The starting design is a 72-residue minibinder that lays its third and fourth helices against a helical face of its target, a flagellar basal-body/hook protein C-terminal domain-containing protein from a Rhodospirillaceae bacterium. All structures here are models, and every effect on binding is a prediction drawn from them.

Target: MLNAIRSSVSAVQASSEALSVRADNIANVRTTARLDEVDLSPAARRAADPPDDVFRPSTPTYVSVRDGGVDVEVERREPSHRVAFDPSDPKSNEDGLVAAPNVDLAEEIVGTRQDRAMFLANLEVIRTADEMAGELLDDEA

Starting design: DEDVIERLDNAKSAEEVVETGEEVAEEVKEENPGVDVDEVRKQLETLKKLVKRYGFNNKKLVKVAVIQLLFA

Folding the sequences together gives this model.
Amino acid sequence: MLNAIRSSVSAVQASSEALSVRADNIANVRTTARLDEVDLSPAARRAADPPDDVFRPSTPTYVSVRDGGVDVEVERREPSHRVAFDPSDPKSNEDGLVAAPNVDLAEEIVGTRQDRAMFLANLEVIRTADEMAGELLDDEA
Amino acid sequence: DEDVIERLDNAKSAEEVVETGEEVAEEVKEENPGVDVDEVRKQLETLKKLVKRYGFNNKKLVKVAVIQLLFA
């Protein structure tokens, strides 16, 4: 009983974090950057200190922990941006090019639905287990 | 709703975030008498217990959780 509640609490926390990461990606799907502010090469992971106003999308990944719970590891996407043509964007260069976030909206929405399903299922487990524990305690009192 | 999100952002703690969510659910019921908020109410009560008893006190994550319950 108590281990099942703790496992489900970890799942609610992890799925909430995954939902937060995807919400940030979705909210910033149109947040462009200047091409010279981002490194689109495999070495881009060395650009750990970008300008504060450059959004970088991340990917949440569920991982199992030793005692049967779950955690979310959040990793910055590489590459963080794609080249896009938008000459009307004030961040475009002389060729009309900007860096668009590496975010696929359909994939984020599908992931959000999966994360929400985990969140709701485990919230229900917690509610049911808490009711059962309360019923036992009330009978003993 | 931008007003709801602003109210959630103004909450000072994870517990206040959940309490704000409860207020919003009751306002929806009052403004729309045909809307059933009983499931959301139960879900928010469970979330409040997570905040109080089980250490789910990250305000940003609790805000995300409340939004998922209100706007599904």

From the binder's helix 3, Gln43, Thr46, Leu50 and Tyr54 cover a hydrophobic strip formed by the target's Ile5, Val9, Val12, Leu123 and Ile126, while Lys49 and Arg53 pair with its Asp130. From helix 4, Leu61, Val64, Ala65, Gln68 and Leu69 meet the target around Ser16, Leu19 and Phe119, and Lys60 forms a salt bridge with its Asp24. This design is the first reference, the one each step is built on and compared with until another outranks it.

The first step, Glu45→Lys + Leu47→Tyr, is computed to be favorable. On helix 3, Leu47 only grazes the target's Leu123, whereas tyrosine reaches Val12, Phe119 and Leu123 together. Position 45 has no lasting target contact either way, so the ring filling a hydrophobic gap is the likelier cause, though the swaps are not tested apart. The binder's Lys49 and Leu50 also gain the target's Leu137, while the Arg53 salt bridge and contacts with the target's Ile5 and Val9 are lost. Both swaps enter the reference.

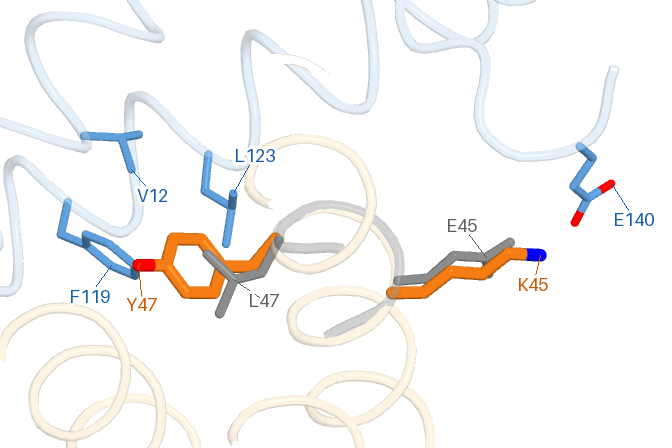
Leu47→Tyr and Glu45→Lys with the target's Val12, Phe119 and Leu123, with old side chains in gray, new ones in orange and target residues in blue. Each close-up shows one of several predicted models, with close polar atoms joined by dashes; the description keeps to bonds found in a majority of the models.

With Gln43→Met + Leu50→Ile + Leu69→Val, predicted affinity is lower. Met43 adds the target's Glu124 to its Leu123 contact, Ile50 trades the target's Leu137 for Val9, and Val69 keeps Phe119 but no longer reaches Leu123. A shorter side chain at 69 may leave a gap, but any of the three could be responsible, and none is kept.

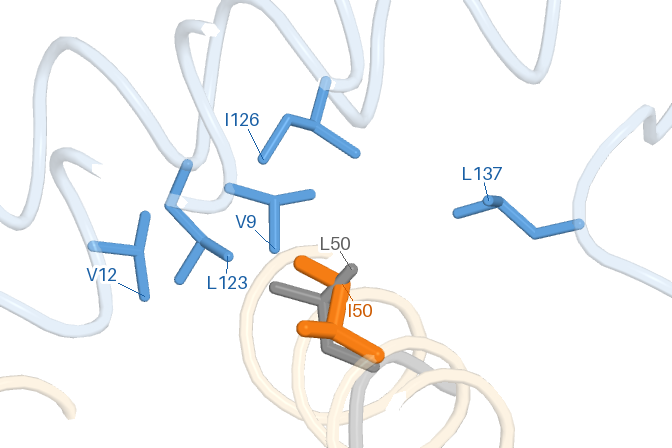
Leu50→Ile near the target's Val9, Val12, Ile126 and Leu137.

Glu39→Val + Lys60→Val is predicted to destabilize the complex severely, and the model cannot place the binder reliably. Removing Glu39 should, if anything, relieve repulsion from the target's Glu124. Suspicion therefore falls on position 60, where valine cannot replace the salt bridge to the target's Asp24.

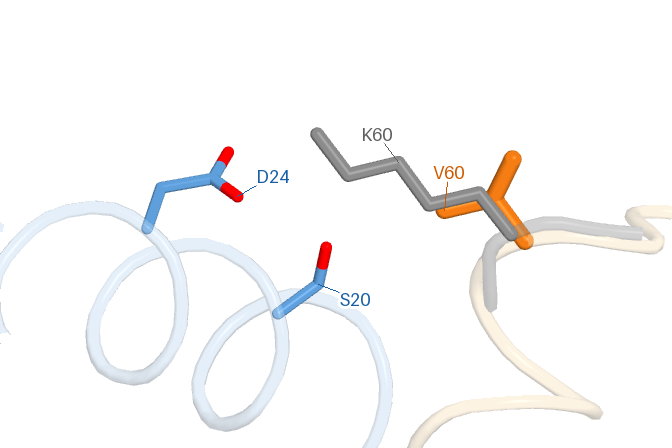
Lys60→Val laid onto the reference pose, with the target's Ser20 and Asp24.

Arg53→Phe + Ala72→Glu is far inferior by the score, again with no trustworthy binding pose. In the reference, Arg53 only brushes the target's Leu136 and Leu137, and the terminal Ala72 only brushes its Arg116. Such light contacts do not explain so large a loss.

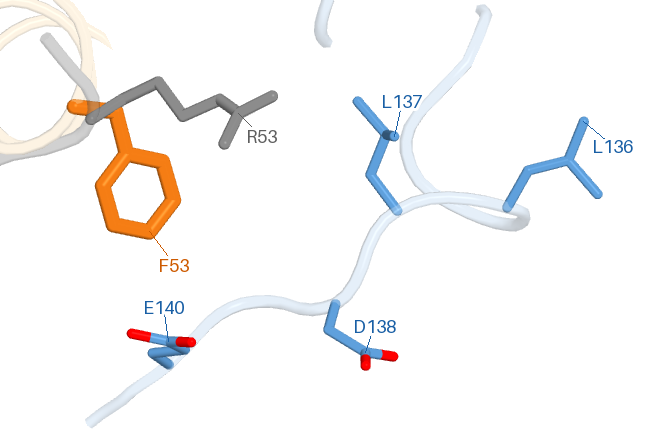
Arg53→Phe beside the target's Leu136, Leu137 and Asp138.

Next, Leu50→Val + Leu69→Ile is predicted to stabilize the complex. Val50 holds the target's Ile126 and exchanges Leu137 for Val9, while Ile69 keeps Phe119 and gives up Leu123. These are the same contact changes that Ile50 and Val69 made in a losing variant, so the difference may lie in finer fit, or in leaving the binder's Gln43 alone. The pair is carried forward.

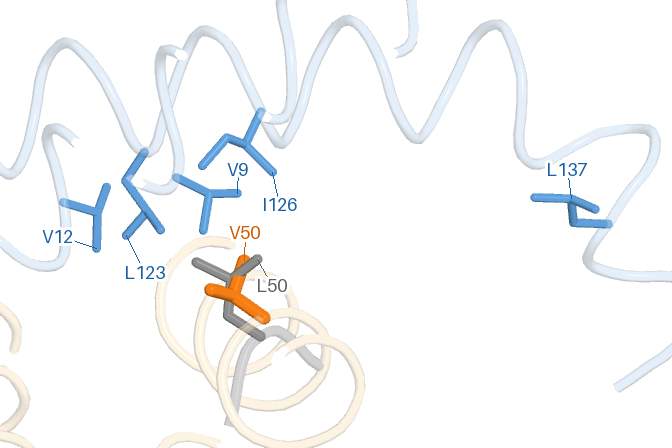
Leu50→Val among the target's Val9, Val12, Ile126 and Leu137.

Predicted affinity is lower for Lys49→Arg + Phe56→His. Arginine preserves the salt bridge to the target's Asp130, but histidine, in the loop between helices 3 and 4, loses the phenylalanine's packing against the target's Val9 and Gln13. The binder's Gln43 and Leu61 also lose contacts, although Tyr54 gains a backbone hydrogen bond to the target's Gln13 and Val64 reaches its Ala23. A polar ring may suit this loop site poorly.

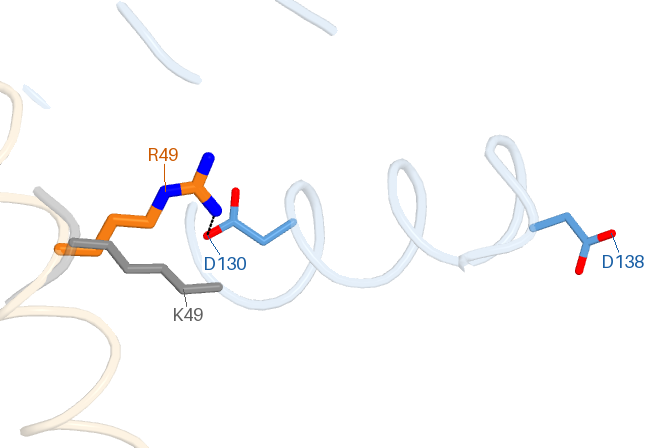
Lys49→Arg with the target's Asp130 and Asp138.

Val64→Ile + Ala65→Gly leaves the predicted affinity essentially unchanged. Ile64 sits on the target's Leu19 and Ser20 just as valine does. Glycine largely lets go of the target's Phe119, but the binder's Gln68 now packs there, perhaps compensating. The reference stands.

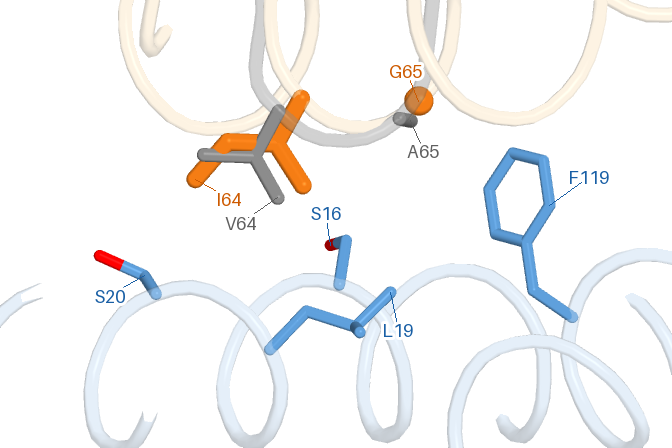
Val64→Ile and Ala65→Gly against the target's Leu19, Ser20 and Phe119.

The step Glu2→Ser + Phe56→Met + Ala72→Pro is superior by the score. Position 2, on helix 1, makes no persistent contact with the target. Met56 touches the target's Val9 and Gln13 more lightly than phenylalanine does, and Pro72 merely skims its Arg116. The contacts do not account for the gain, which may come from the binder's own shape or charge. All three swaps join the reference.

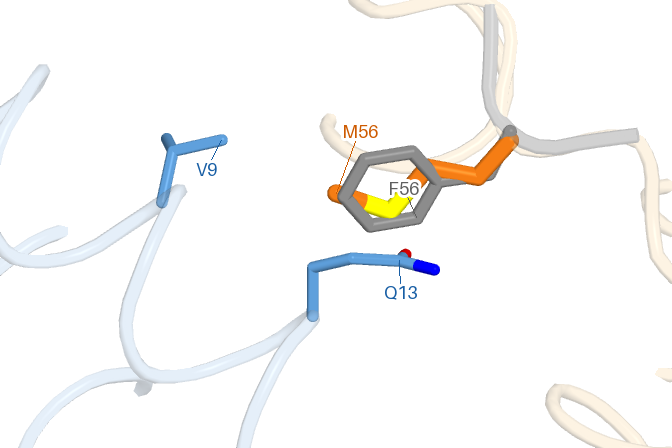
Phe56→Met next to the target's Val9 and Gln13.

Glu39→Arg + Ile69→Val + Pro72→Glu is computed to be strongly unfavorable. The contacts look harmless: Arg39 removes the like-charge approach to the target's Glu124, Val69 still meets Phe119, and Glu72 packs against Arg116. Yet Val69 and Glu72 have each now appeared in two losing variants, which makes both suspect without isolating either.

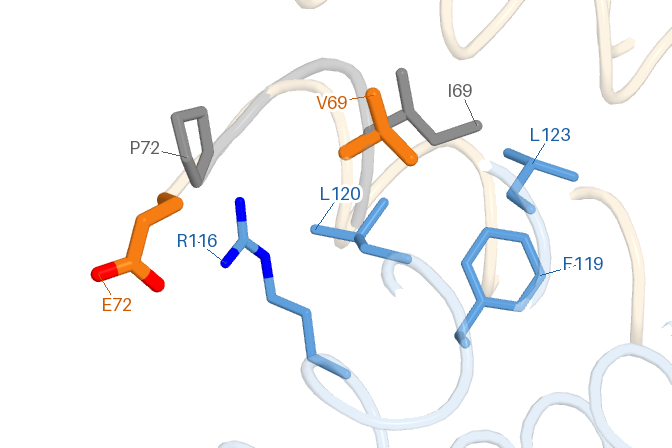
Ile69→Val and Pro72→Glu near the target's Arg116, Phe119, Leu120 and Leu123.

For Glu39→Arg + Leu61→Phe, the computed effect is neutral. Arg39 finds no stable partner, and Phe61 spreads from the target's Glu17 onto Ser16 and Ser20. That surface is polar, so an aromatic ring probably gains little by covering it. The result also suggests that Arg39 was not the main problem in the previous step. Neither swap is retained.

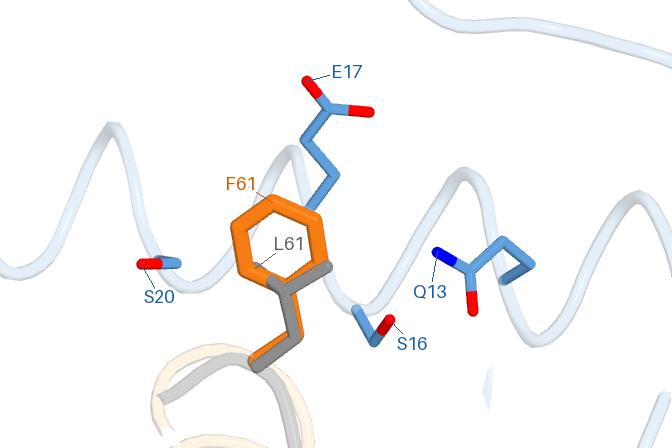
Leu61→Phe over the target's Ser16, Glu17 and Ser20.

Leu61→Arg + Val64→Ile is about level with the reference by the score. Arg61 lies against the target's Ser16 and Glu17 without forming a salt bridge, and Ile64 extends to its Ala23. The extra contact brings no predicted benefit, and the reference stays as it is.

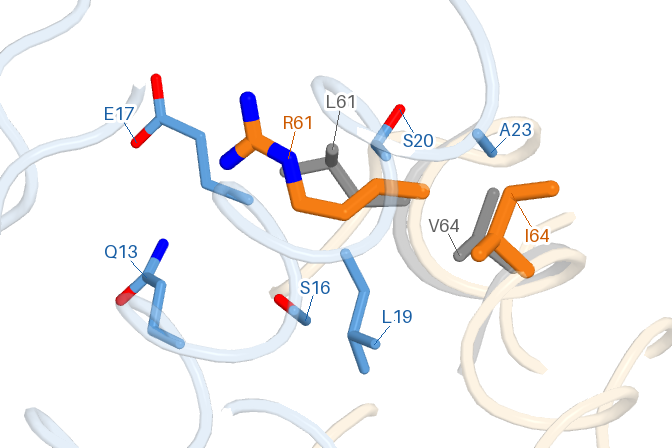
Leu61→Arg and Val64→Ile with the target's Ser16, Glu17, Leu19, Ser20 and Ala23.

Val50→Leu + Tyr54→Met is predicted to destabilize the complex. In the current reference Val50 rests on the target's Ile126, whereas leucine shifts to Val9 and Val12. Met54 keeps the tyrosine's contact with the target's Val9 but has no flat ring to offer. Either the shift or the missing ring could explain the loss.

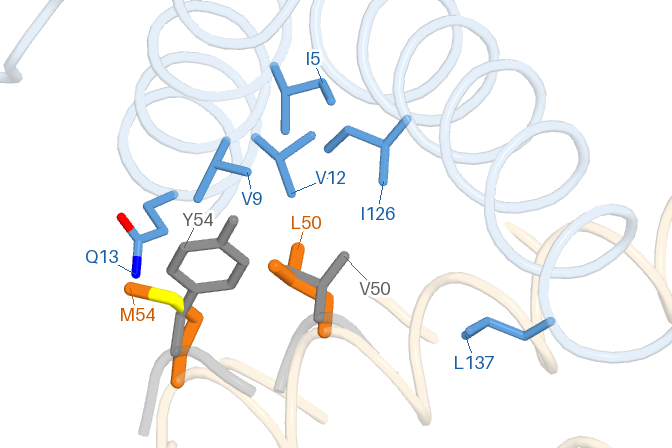
Val50→Leu and Tyr54→Met near the target's Val9, Val12 and Ile126.

After Arg53→Met + Lys60→Leu, predicted affinity is much lower. Met53 gains packing on the target's Leu137, and the binder's Leu61 picks up a backbone hydrogen bond to Ser16. Leu60, however, loses the salt bridge to the target's Asp24 and makes no lasting contact in its place. As with valine at 60, the missing charge pair is the most plausible cause.

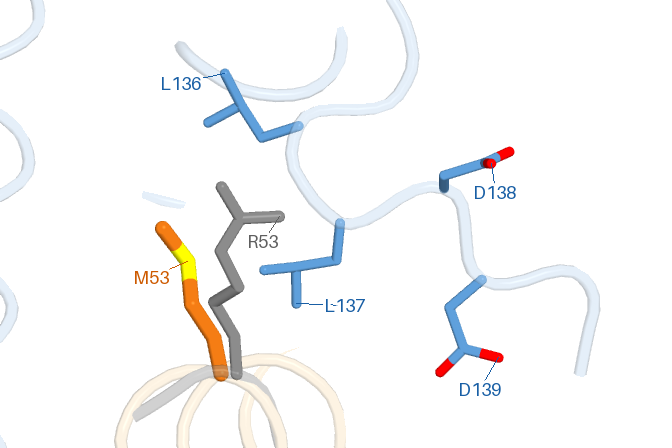
Arg53→Met beside the target's Leu136, Leu137 and Asp138.

Lys60→Thr + Val64→Thr is computed to be unfavorable. Thr60 only grazes the target's Ser20 and makes no link to Asp24, so being polar seems not to be enough here. Thr64 keeps valine's contacts, but brings a hydroxyl near the target's hydrophobic Leu19, which may add to the cost.

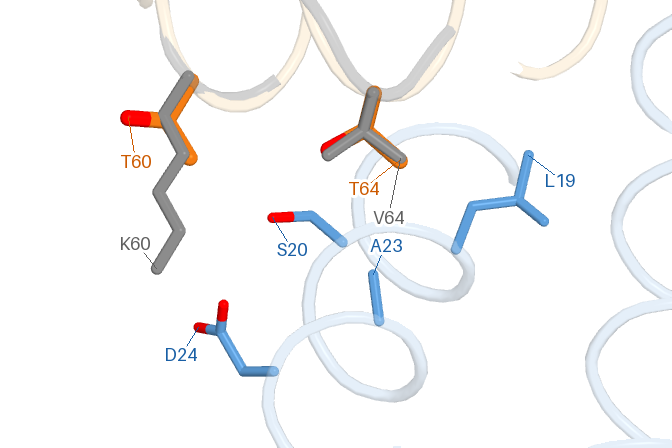
Lys60→Thr and Val64→Thr facing the target's Leu19, Ser20 and Asp24.

Tyr47→Leu + Val50→Leu + Met56→Phe, which restores three starting residues, is markedly inferior by the score. Leu50 and Phe56 both touch more of the target than the residues they replace, including its Val12. Leu47, though, gives up the target's Val12 and Phe119 and scarcely reaches Leu123. This fits the idea that the tyrosine is an anchor, although Leu50 may share the blame.

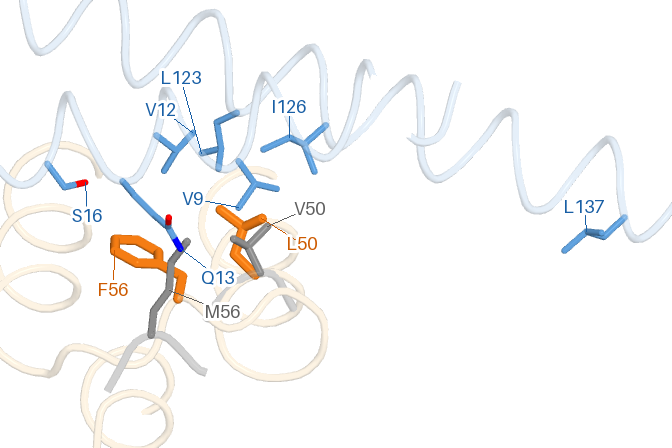
Val50→Leu and Met56→Phe with the target's Val9, Val12, Gln13, Ser16 and Ile126.

Arg53→Ile + Leu61→Thr makes no appreciable difference to the predicted affinity. Ile53 packs on the target's Leu137, Thr61 moves from its Glu17 to Ser16, and the binder's Val64 reaches Ala23. Arg53 thus seems dispensable, which points to the partner swaps, Glu72 and Leu60, in the earlier losses involving this position. Neither swap is adopted.

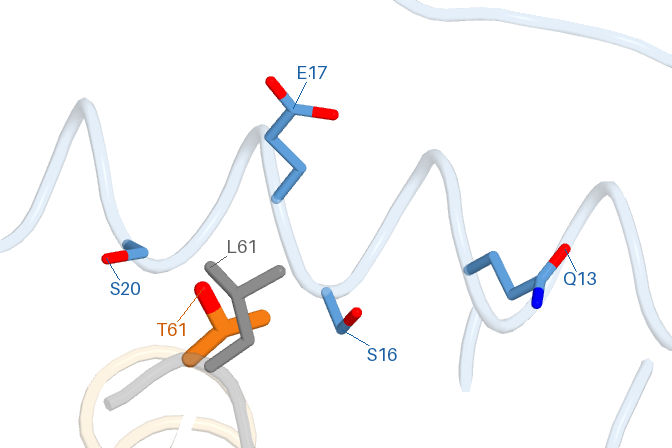
Leu61→Thr near the target's Gln13, Ser16, Glu17 and Ser20.

The best design overall is the reference set at the eighth step, carrying Glu2→Ser + Glu45→Lys + Leu47→Tyr + Leu50→Val + Phe56→Met + Leu69→Ile + Ala72→Pro. It is far superior to the start by the score, and its interface is modeled with confidence.

Final design: DSDVIERLDNAKSAEEVVETGEEVAEEVKEENPGVDVDEVRKQLKTYKKVVKRYGMNNKKLVKVAVIQILFP

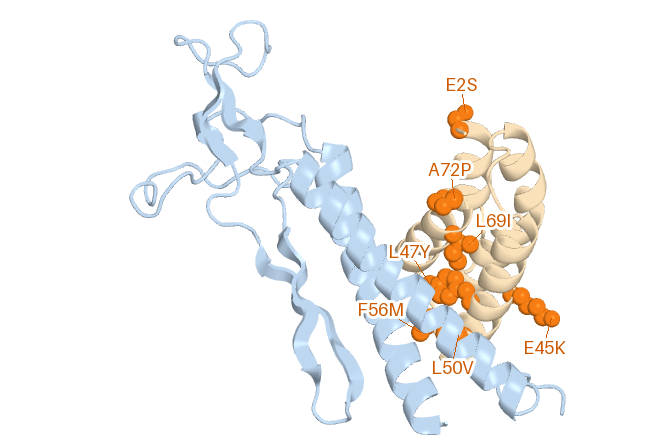
The final complex, with the target in pale blue, the binder in pale orange and the side chains that differ from the start as orange spheres.

The predictions favor a binder that fills the target's hydrophobic patch and holds a positive charge at either edge. At binder position 47 they favor a large aromatic, tyrosine, spanning the target's Val12, Phe119 and Leu123. Around it they favor a compact valine at 50 on the target's Ile126, isoleucine at 69 on Phe119, and valine or isoleucine at 64 on Leu19. The binder's Thr46, Tyr54 and Gln68 complete the surface, the last with a backbone hydrogen bond to the target's Arg116. At the edges, Lys49 pairs with the target's Asp130 and Lys60 with its Asp24, and every variant lacking Lys60 is computed to be worse.

Binder positions 39, 53 and 61 appear tolerant, and added contact at 53 or 61 brings no predicted gain. The predictions argue against an uncharged residue at 60, a return to leucine at 47 or 50, and glutamate at 72, and more tentatively against valine at 69 and histidine at 56. Since the swaps always come in groups, each of these preferences is an inference.